# Nanobody replacements against a DUF3795 domain-containing protein

The target is a DUF3795 domain-containing protein from Muribaculaceae.

Target sequence: MEKKDCAAGANCCLECGEPLSGRCDKKFCGDYCRNAYNNRLHVSERRLMEGVNRKLAKNHKVLEKAAGPWSRLSELEKEGFAKSFFTGCRGYGICRTYECYDIRYRIAFGYLMKL

Starting nanobody, numbered sequentially along its chain: QVQLVESGGGSVQPGGSLRLSCVVSGYILSVAAVGWFRQVPGKGLEWVSGIWRADGITYYADSVKGRFTISQDNAKNTVYLQMNSLKPEDTAMYYCAAAADGPYDGSYKDYWGKGTQVTVSS

All structures and binding effects here are computed predictions; none is measured.

## K109E+D110N

Q: In the binder's CDR3, K109 has no steady target contact, while D110 rests against target F109. Would ordering K109E+D110N give me a better binder than I have now?

A: Yes, a better binder is predicted. E109 stays free of the target and N110 still meets target F109, though binder Y108 loses its hydrogen bond to that residue's backbone. A neutral amide may suit the aromatic ring better than an acid, but either replacement could be responsible. Both enter the parent sequence, the baseline for the next mutant.

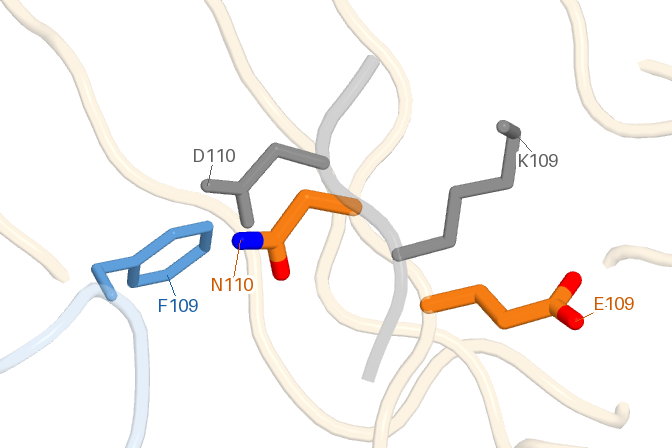
D110N and K109E with target F109, showing old side chains in gray, new ones in orange and the target in blue. Each close-up shows one of several predicted models, with close polar atoms joined by dashes; the text counts only contacts that most of the models share.

## A98V+D101F

Q: In CDR3, A98 grazes target F109, and D101 lies against target I94 and forms a salt bridge with target R96. Rate A98V+D101F: helps, hurts, or neutral?

A: It hurts predicted binding. V98 remains peripheral, while F101 meets target G93 and I94 without the salt bridge. Binder Y59 also loses target P69. The ring may be a poor exchange for a polar group, though its effect is not isolated. Neither replacement is kept.

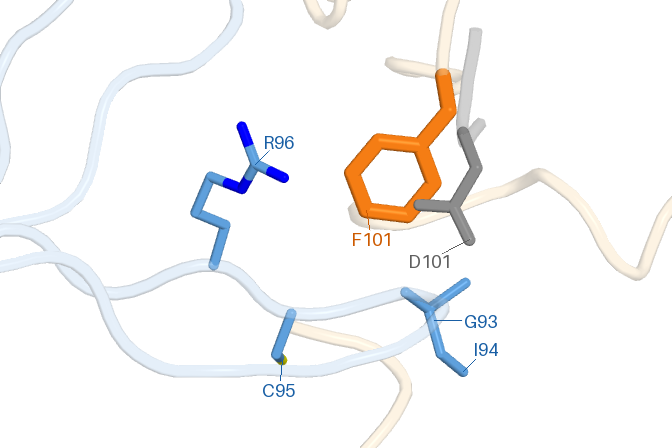
D101F with target G93, I94, C95 and R96.

## A99I+Y108E

Q: In CDR3, A99 sits against target F109, and Y108 brushes target R96 and I107. Does A99I+Y108E reduce binding to the target?

A: Yes, it greatly reduces predicted binding, and no reliable bound structure emerges. Isoleucine may crowd target F109, or glutamate may sit poorly near a largely nonpolar surface. The parent sequence stands.

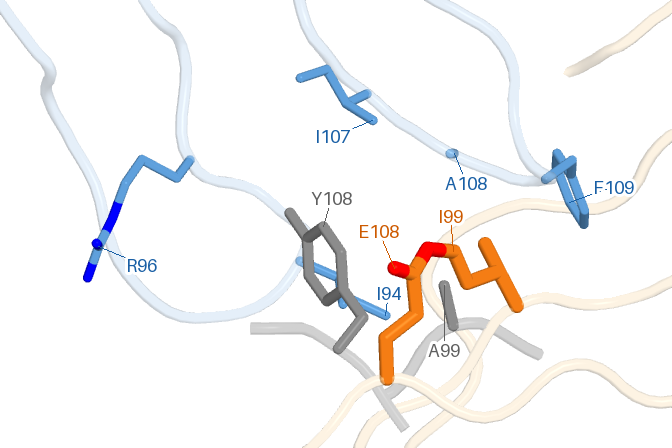
Y108E and A99I with target I94, R96, I107, A108 and F109.

## I57F+S107K

Q: I57 in CDR2 lightly touches target R106 and L115, and S107 in CDR3 skims target I94. What's the verdict on I57F+S107K?

A: Unfavourable, with weaker predicted binding. F57 settles against target L115, but K107 finds no steady partner and binder N110 loses target F109. The added contact apparently fails to offset the disturbance in CDR3, and the mutant is dropped.

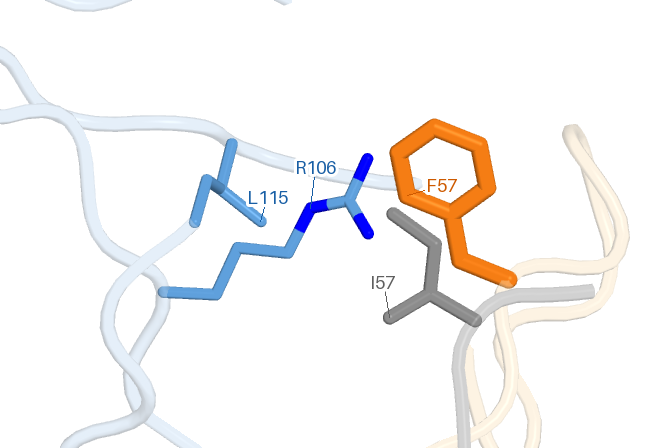
I57F with target R106 and L115.

## G106D

Q: G106 in CDR3 just reaches target I94, C95 and Y98. Does G106D make this nanobody a better binder?

A: No, a far worse one is predicted. D106 has no steady contact, and binder D101 loses its salt bridge to target R96, although binder W52 and Y108 gain contact with target I94. Glycine, which stays, may permit a loop shape that aspartate disfavours.

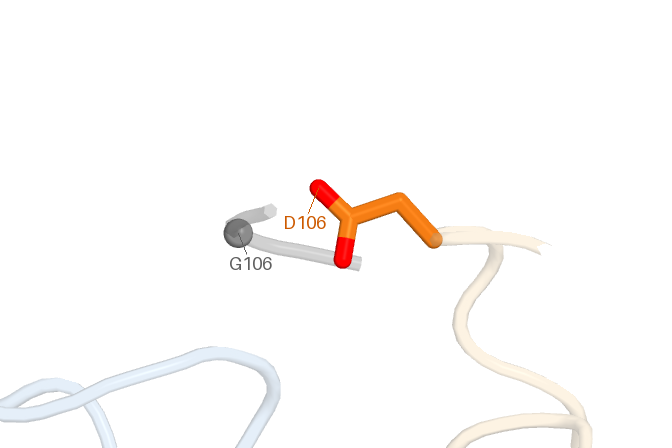
G106D, with the old binder laid onto the new pose and no target residue close enough to draw.

## Y59F+Y108K

Q: Y59 in CDR2 contacts target P69 and M113 and hydrogen-bonds to the backbone of target K114. Y108 in CDR3 grazes target R96 and I107. Is binding better after Y59F+Y108K, or not?

A: Not better; it is predicted to be much worse. F59 trades those contacts for target L115, and K108 holds nothing steadily. Losing the hydrogen-bonding hydroxyl is a plausible cause, but the lysine may contribute. Both tyrosines stay.

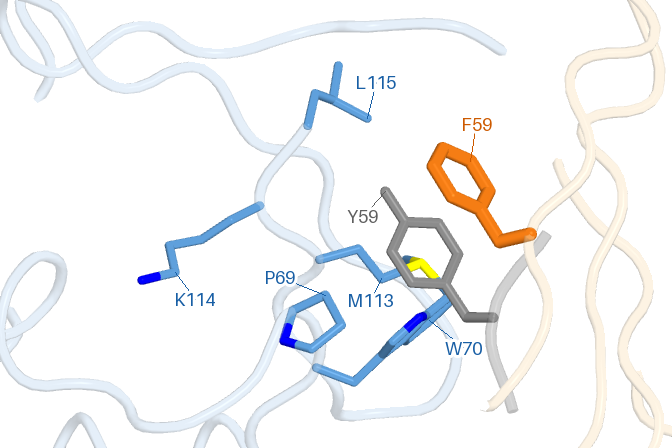
Y59F with target P69, W70, M113, K114 and L115.

## D55Q

Q: D55 in CDR2 forms a salt bridge with target R106. Would ordering D55Q give me a better binder than I have now?

A: No, a much worse binder is expected, and the mutant cannot be placed confidently on the target. Glutamine is polar but uncharged, which suggests that the attraction to arginine matters. The replacement is discarded.

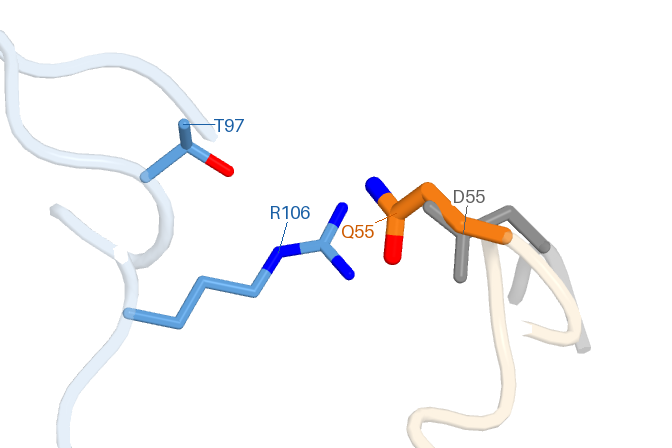
D55Q laid onto the earlier design's pose, with target T97 and R106.

## D55S

Q: Here a small serine replaces the same aspartate, the partner of target R106. Rate D55S: helps, hurts, or neutral?

A: It hurts badly in the prediction, leaving no dependable complex. Both a long and a short neutral side chain fall short, pointing to charge more than size. The parent sequence is unchanged.

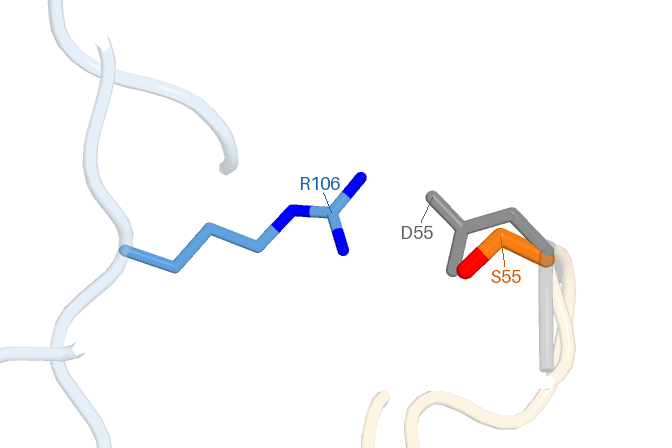
D55S laid onto the earlier design's pose, with target R106.

## I57T+A97T

Q: I57 in CDR2 brushes target R106 and L115, while A97 in CDR3 lies against target F109. Does I57T+A97T reduce binding to the target?

A: Yes, modelled binding falls sharply, and the bound arrangement is uncertain. A branched, polar threonine may fit poorly against target F109, though the change at binder position 57 could also matter. Neither is retained.

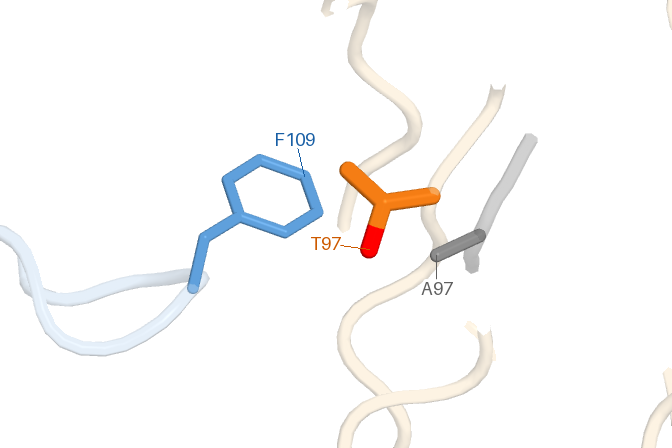
A97T with target F109.

## A33W+W52Q

Q: A33 in CDR1 scarcely reaches target F109, and W52 in CDR2 covers target R106, A108 and M113. What's the verdict on A33W+W52Q?

A: Very unfavourable, with far weaker predicted binding and no trustworthy pose. The pair removes a broad aromatic surface from one site and adds one where there may be no room. Either could be damaging, and the mutant is set aside.

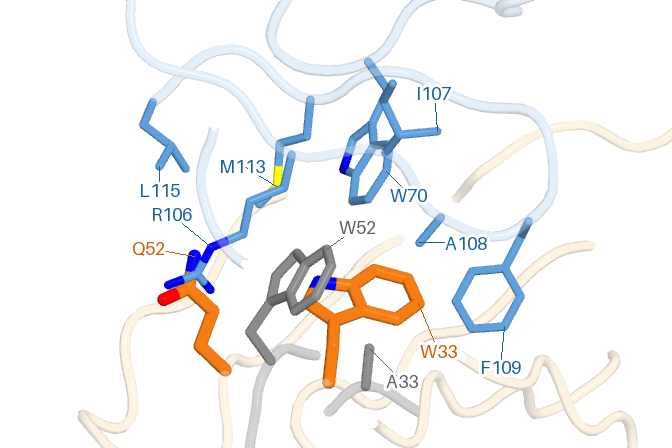
W52Q and A33W with target W70, R106, I107, A108, F109, M113 and L115.

## D55N+D105Y

Q: D55 in CDR2 pairs with target R106, and D105 in CDR3 skims target I94 and C95. Does D55N+D105Y make a better binder?

A: No, a far worse one is predicted, with no settled placement. Asparagine has nearly aspartate's shape without its charge, so the result fits a need for the salt bridge. The tyrosine's share is unknown, and neither replacement is kept.

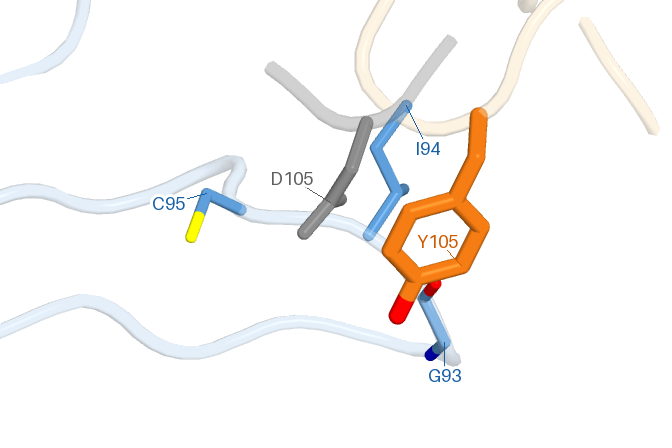
D105Y laid onto the earlier design's pose, with target G93, I94 and C95.

## G35I+Y104W

Q: G35 in CDR1 grazes target F109, as Y104 in CDR3 does target I94. Is binding better after G35I+Y104W, or not?

A: Not better. Computed binding is much worse, and no clear complex forms. Both replacements add bulk, and isoleucine may fill space that target F109 needs. The parent sequence stands.

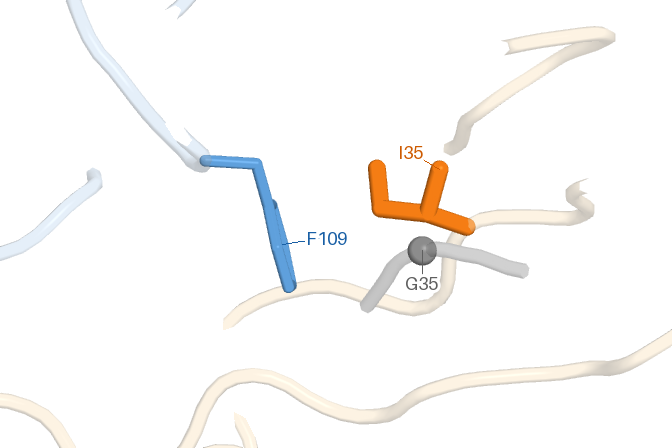
G35I with target F109.

## A33L

Q: A33 in CDR1 makes only a glancing contact with target F109. Would ordering A33L give me a better binder than I have now?

A: Yes, a better binder is predicted. L33 now rests against target F109, as does binder W47. Binder A61 gains contact with target W70, while binder Y60 loses its backbone hydrogen bond to it. Leucine probably fills a nonpolar gap that alanine leaves open. A33L joins the parent sequence.

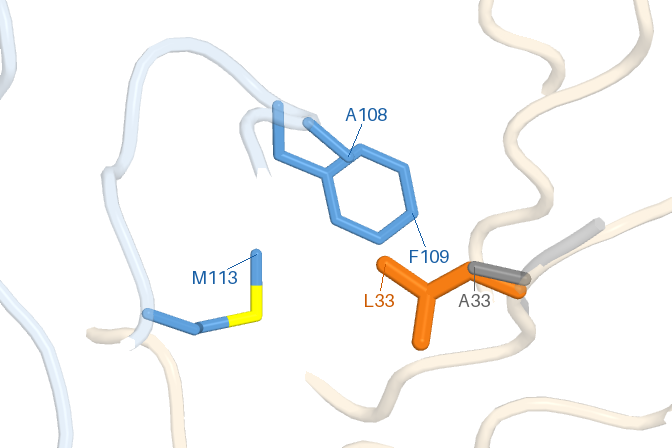
A33L with target A108, F109 and M113.

## A98L+D101W

Q: In CDR3, A98 brushes target F109 and D101 lies against target I94. Rate A98L+D101W: helps, hurts, or neutral?

A: It hurts predicted binding greatly. L98 remains marginal, yet W101 contacts target G93, I94 and R96 and hydrogen-bonds to the backbone of target I94. Binder L33 also reaches target M113. These gains do not explain the decline; the extra bulk may strain CDR3. The mutant is dropped.

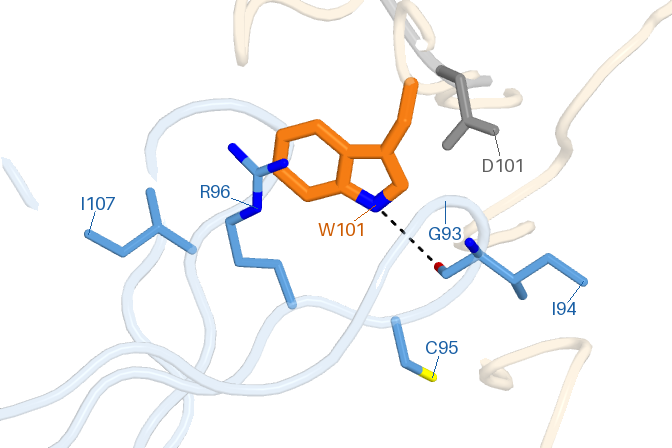
D101W with target G93, I94, C95, R96 and I107.

## L33F+Y59I

Q: L33 in CDR1 meets target F109. Y59 in CDR2 contacts target P69, W70 and M113 and hydrogen-bonds to the backbone of target K114. Does L33F+Y59I reduce binding to the target?

A: Yes, a large reduction is predicted, with no reliable pose. Phenylalanine may overfill leucine's space, while isoleucine lacks tyrosine's ring and hydroxyl. The effects cannot be separated, and neither is carried forward.

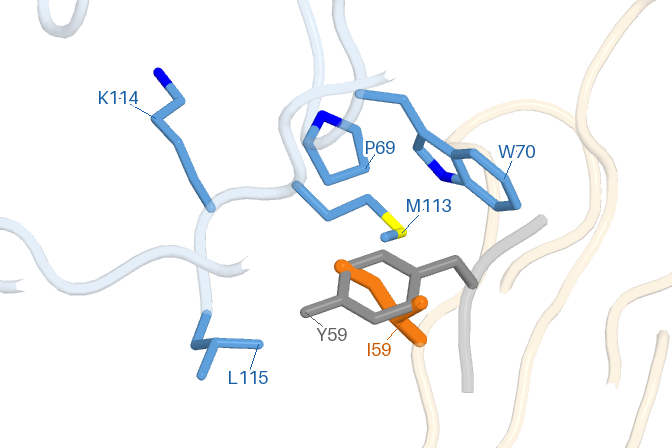
Y59I with target P69, W70, M113, K114 and L115.

## D55P+Y108N

Q: D55 in CDR2 pairs with target R106, and Y108 in CDR3 now leans on target A108. What's the verdict on D55P+Y108N?

A: Unfavourable, with much weaker modelled binding and an unresolved placement. Proline removes the charge and restricts the backbone, while asparagine gives up an aromatic surface. Both may contribute, and the parent sequence stays.

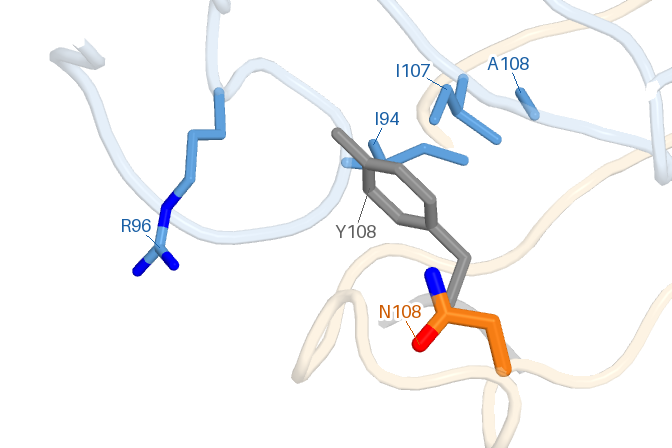
Y108N with target I94, R96, I107 and A108.

## D55E+D101N

Q: D55 in CDR2 holds its salt bridge to target R106, and D101 in CDR3 touches target I94. Does D55E+D101N make a better binder?

A: Yes, it is predicted to. E55 keeps the salt bridge, and N101 meets target Y92 and hydrogen-bonds to the backbone of target I94. Binder L33, W47 and I57 gain target M113, A108 and L115, respectively, while binder W52 loses target A108 and binder A61 loses target W70. Keeping the charge pair while adding a hydrogen bond may improve the fit, though neither replacement earns the credit alone. Both enter the parent sequence.

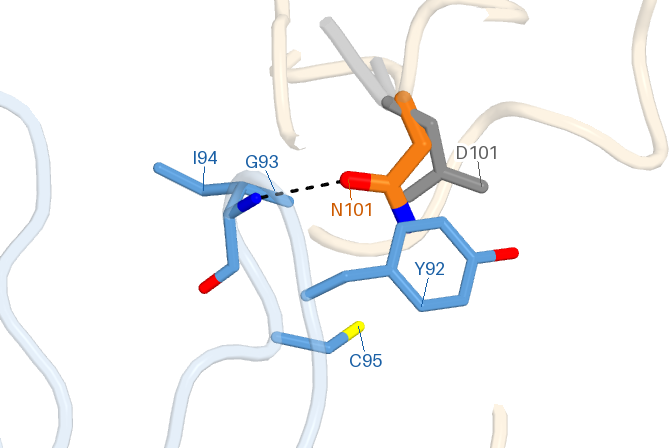
D101N with target Y92, G93, I94 and C95, the old binder laid onto the new pose.

## Y59F+N110Y

Q: Y59 in CDR2 contacts target P69, W70 and M113 and bonds to the backbone of target K114. N110 in CDR3 meets target F109. Is binding better after Y59F+N110Y, or not?

A: Not better; it is predicted to be worse. F59 keeps only target P69 and W70. Y110 contacts target I94, A108 and F109, hydrogen-bonding to the last one's backbone. Binder A61 regains target W70, but binder L33, W47 and I57 lose their newest contacts. The new tyrosine may not make up for the lost anchor at binder position 59. Neither replacement is kept.

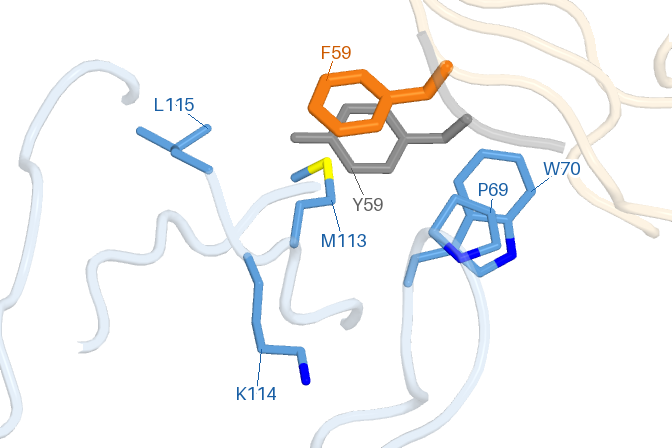
Y59F with target P69, W70, M113, K114 and L115.

## W52Y

Q: W52 in CDR2 spans target I94, R106 and M113. Would ordering W52Y give me a better binder than I have now?

A: No, a far worse binder is predicted. Y52 touches target C95 and R106. Binder A32 and L33 gain target I94, and binder L45 makes a backbone hydrogen bond to target R72. Meanwhile, binder L33, W47 and I57 lose target M113, A108 and L115, respectively. The smaller ring seems to let the whole interface shift, and tryptophan stays.

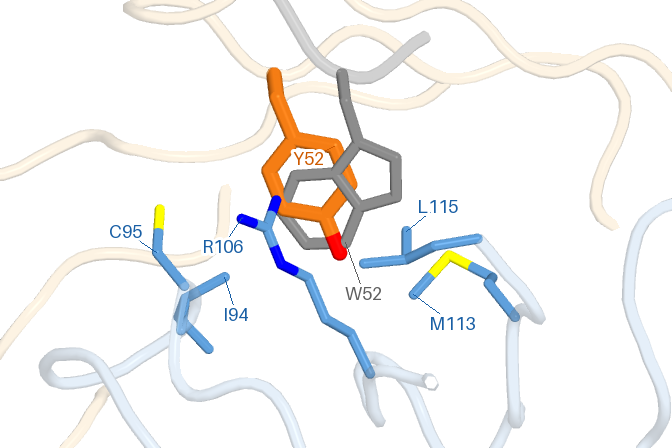
W52Y with target I94, C95, R106, M113 and L115.

## The final design: A33L+D55E+D101N+K109E+D110N

The best design overall carries these five replacements. It is predicted to bind far better than the starting nanobody, with a confidently modelled interface.

Final sequence: QVQLVESGGGSVQPGGSLRLSCVVSGYILSVALVGWFRQVPGKGLEWVSGIWRAEGITYYADSVKGRFTISQDNAKNTVYLQMNSLKPEDTAMYYCAAAANGPYDGSYENYWGKGTQVTVSS

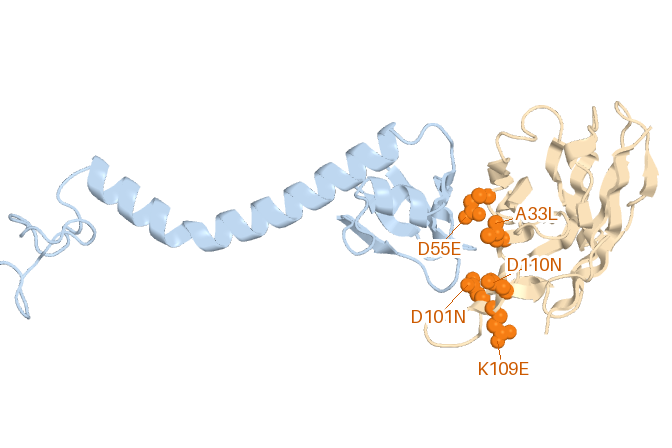
The whole final complex, with the target pale blue, the binder pale orange and side chains that differ from the start as orange spheres.

## What this target wants from a binder

The predictions favour a snug, mostly nonpolar pocket around target F109, lined by binder L33, F37, W47, A97, A99, N110 and W112. Leucine suits binder position 33, whereas aromatic rings there, or larger residues at 35, 97, 98 and 99, appear only in double mutants that fare worse.

In CDR2, the predictions favour tryptophan at 52 to span target I94, R106 and M113, and an acid at 55 to pair with target R106. Single replacements support both. Double mutants also suggest keeping tyrosine at 59, whose hydroxyl can bond to the backbone of target K114.

In CDR3, the favoured choices facing the target's Y92 to I94 loop are glycine at 106 and, less certainly, a small polar residue at 101 and tyrosine at 108. For predicted binding, avoid neutralising binder position 55, shrinking W52 or crowding the pocket, and do not assume that a bulky side chain helps just because it touches more of the target.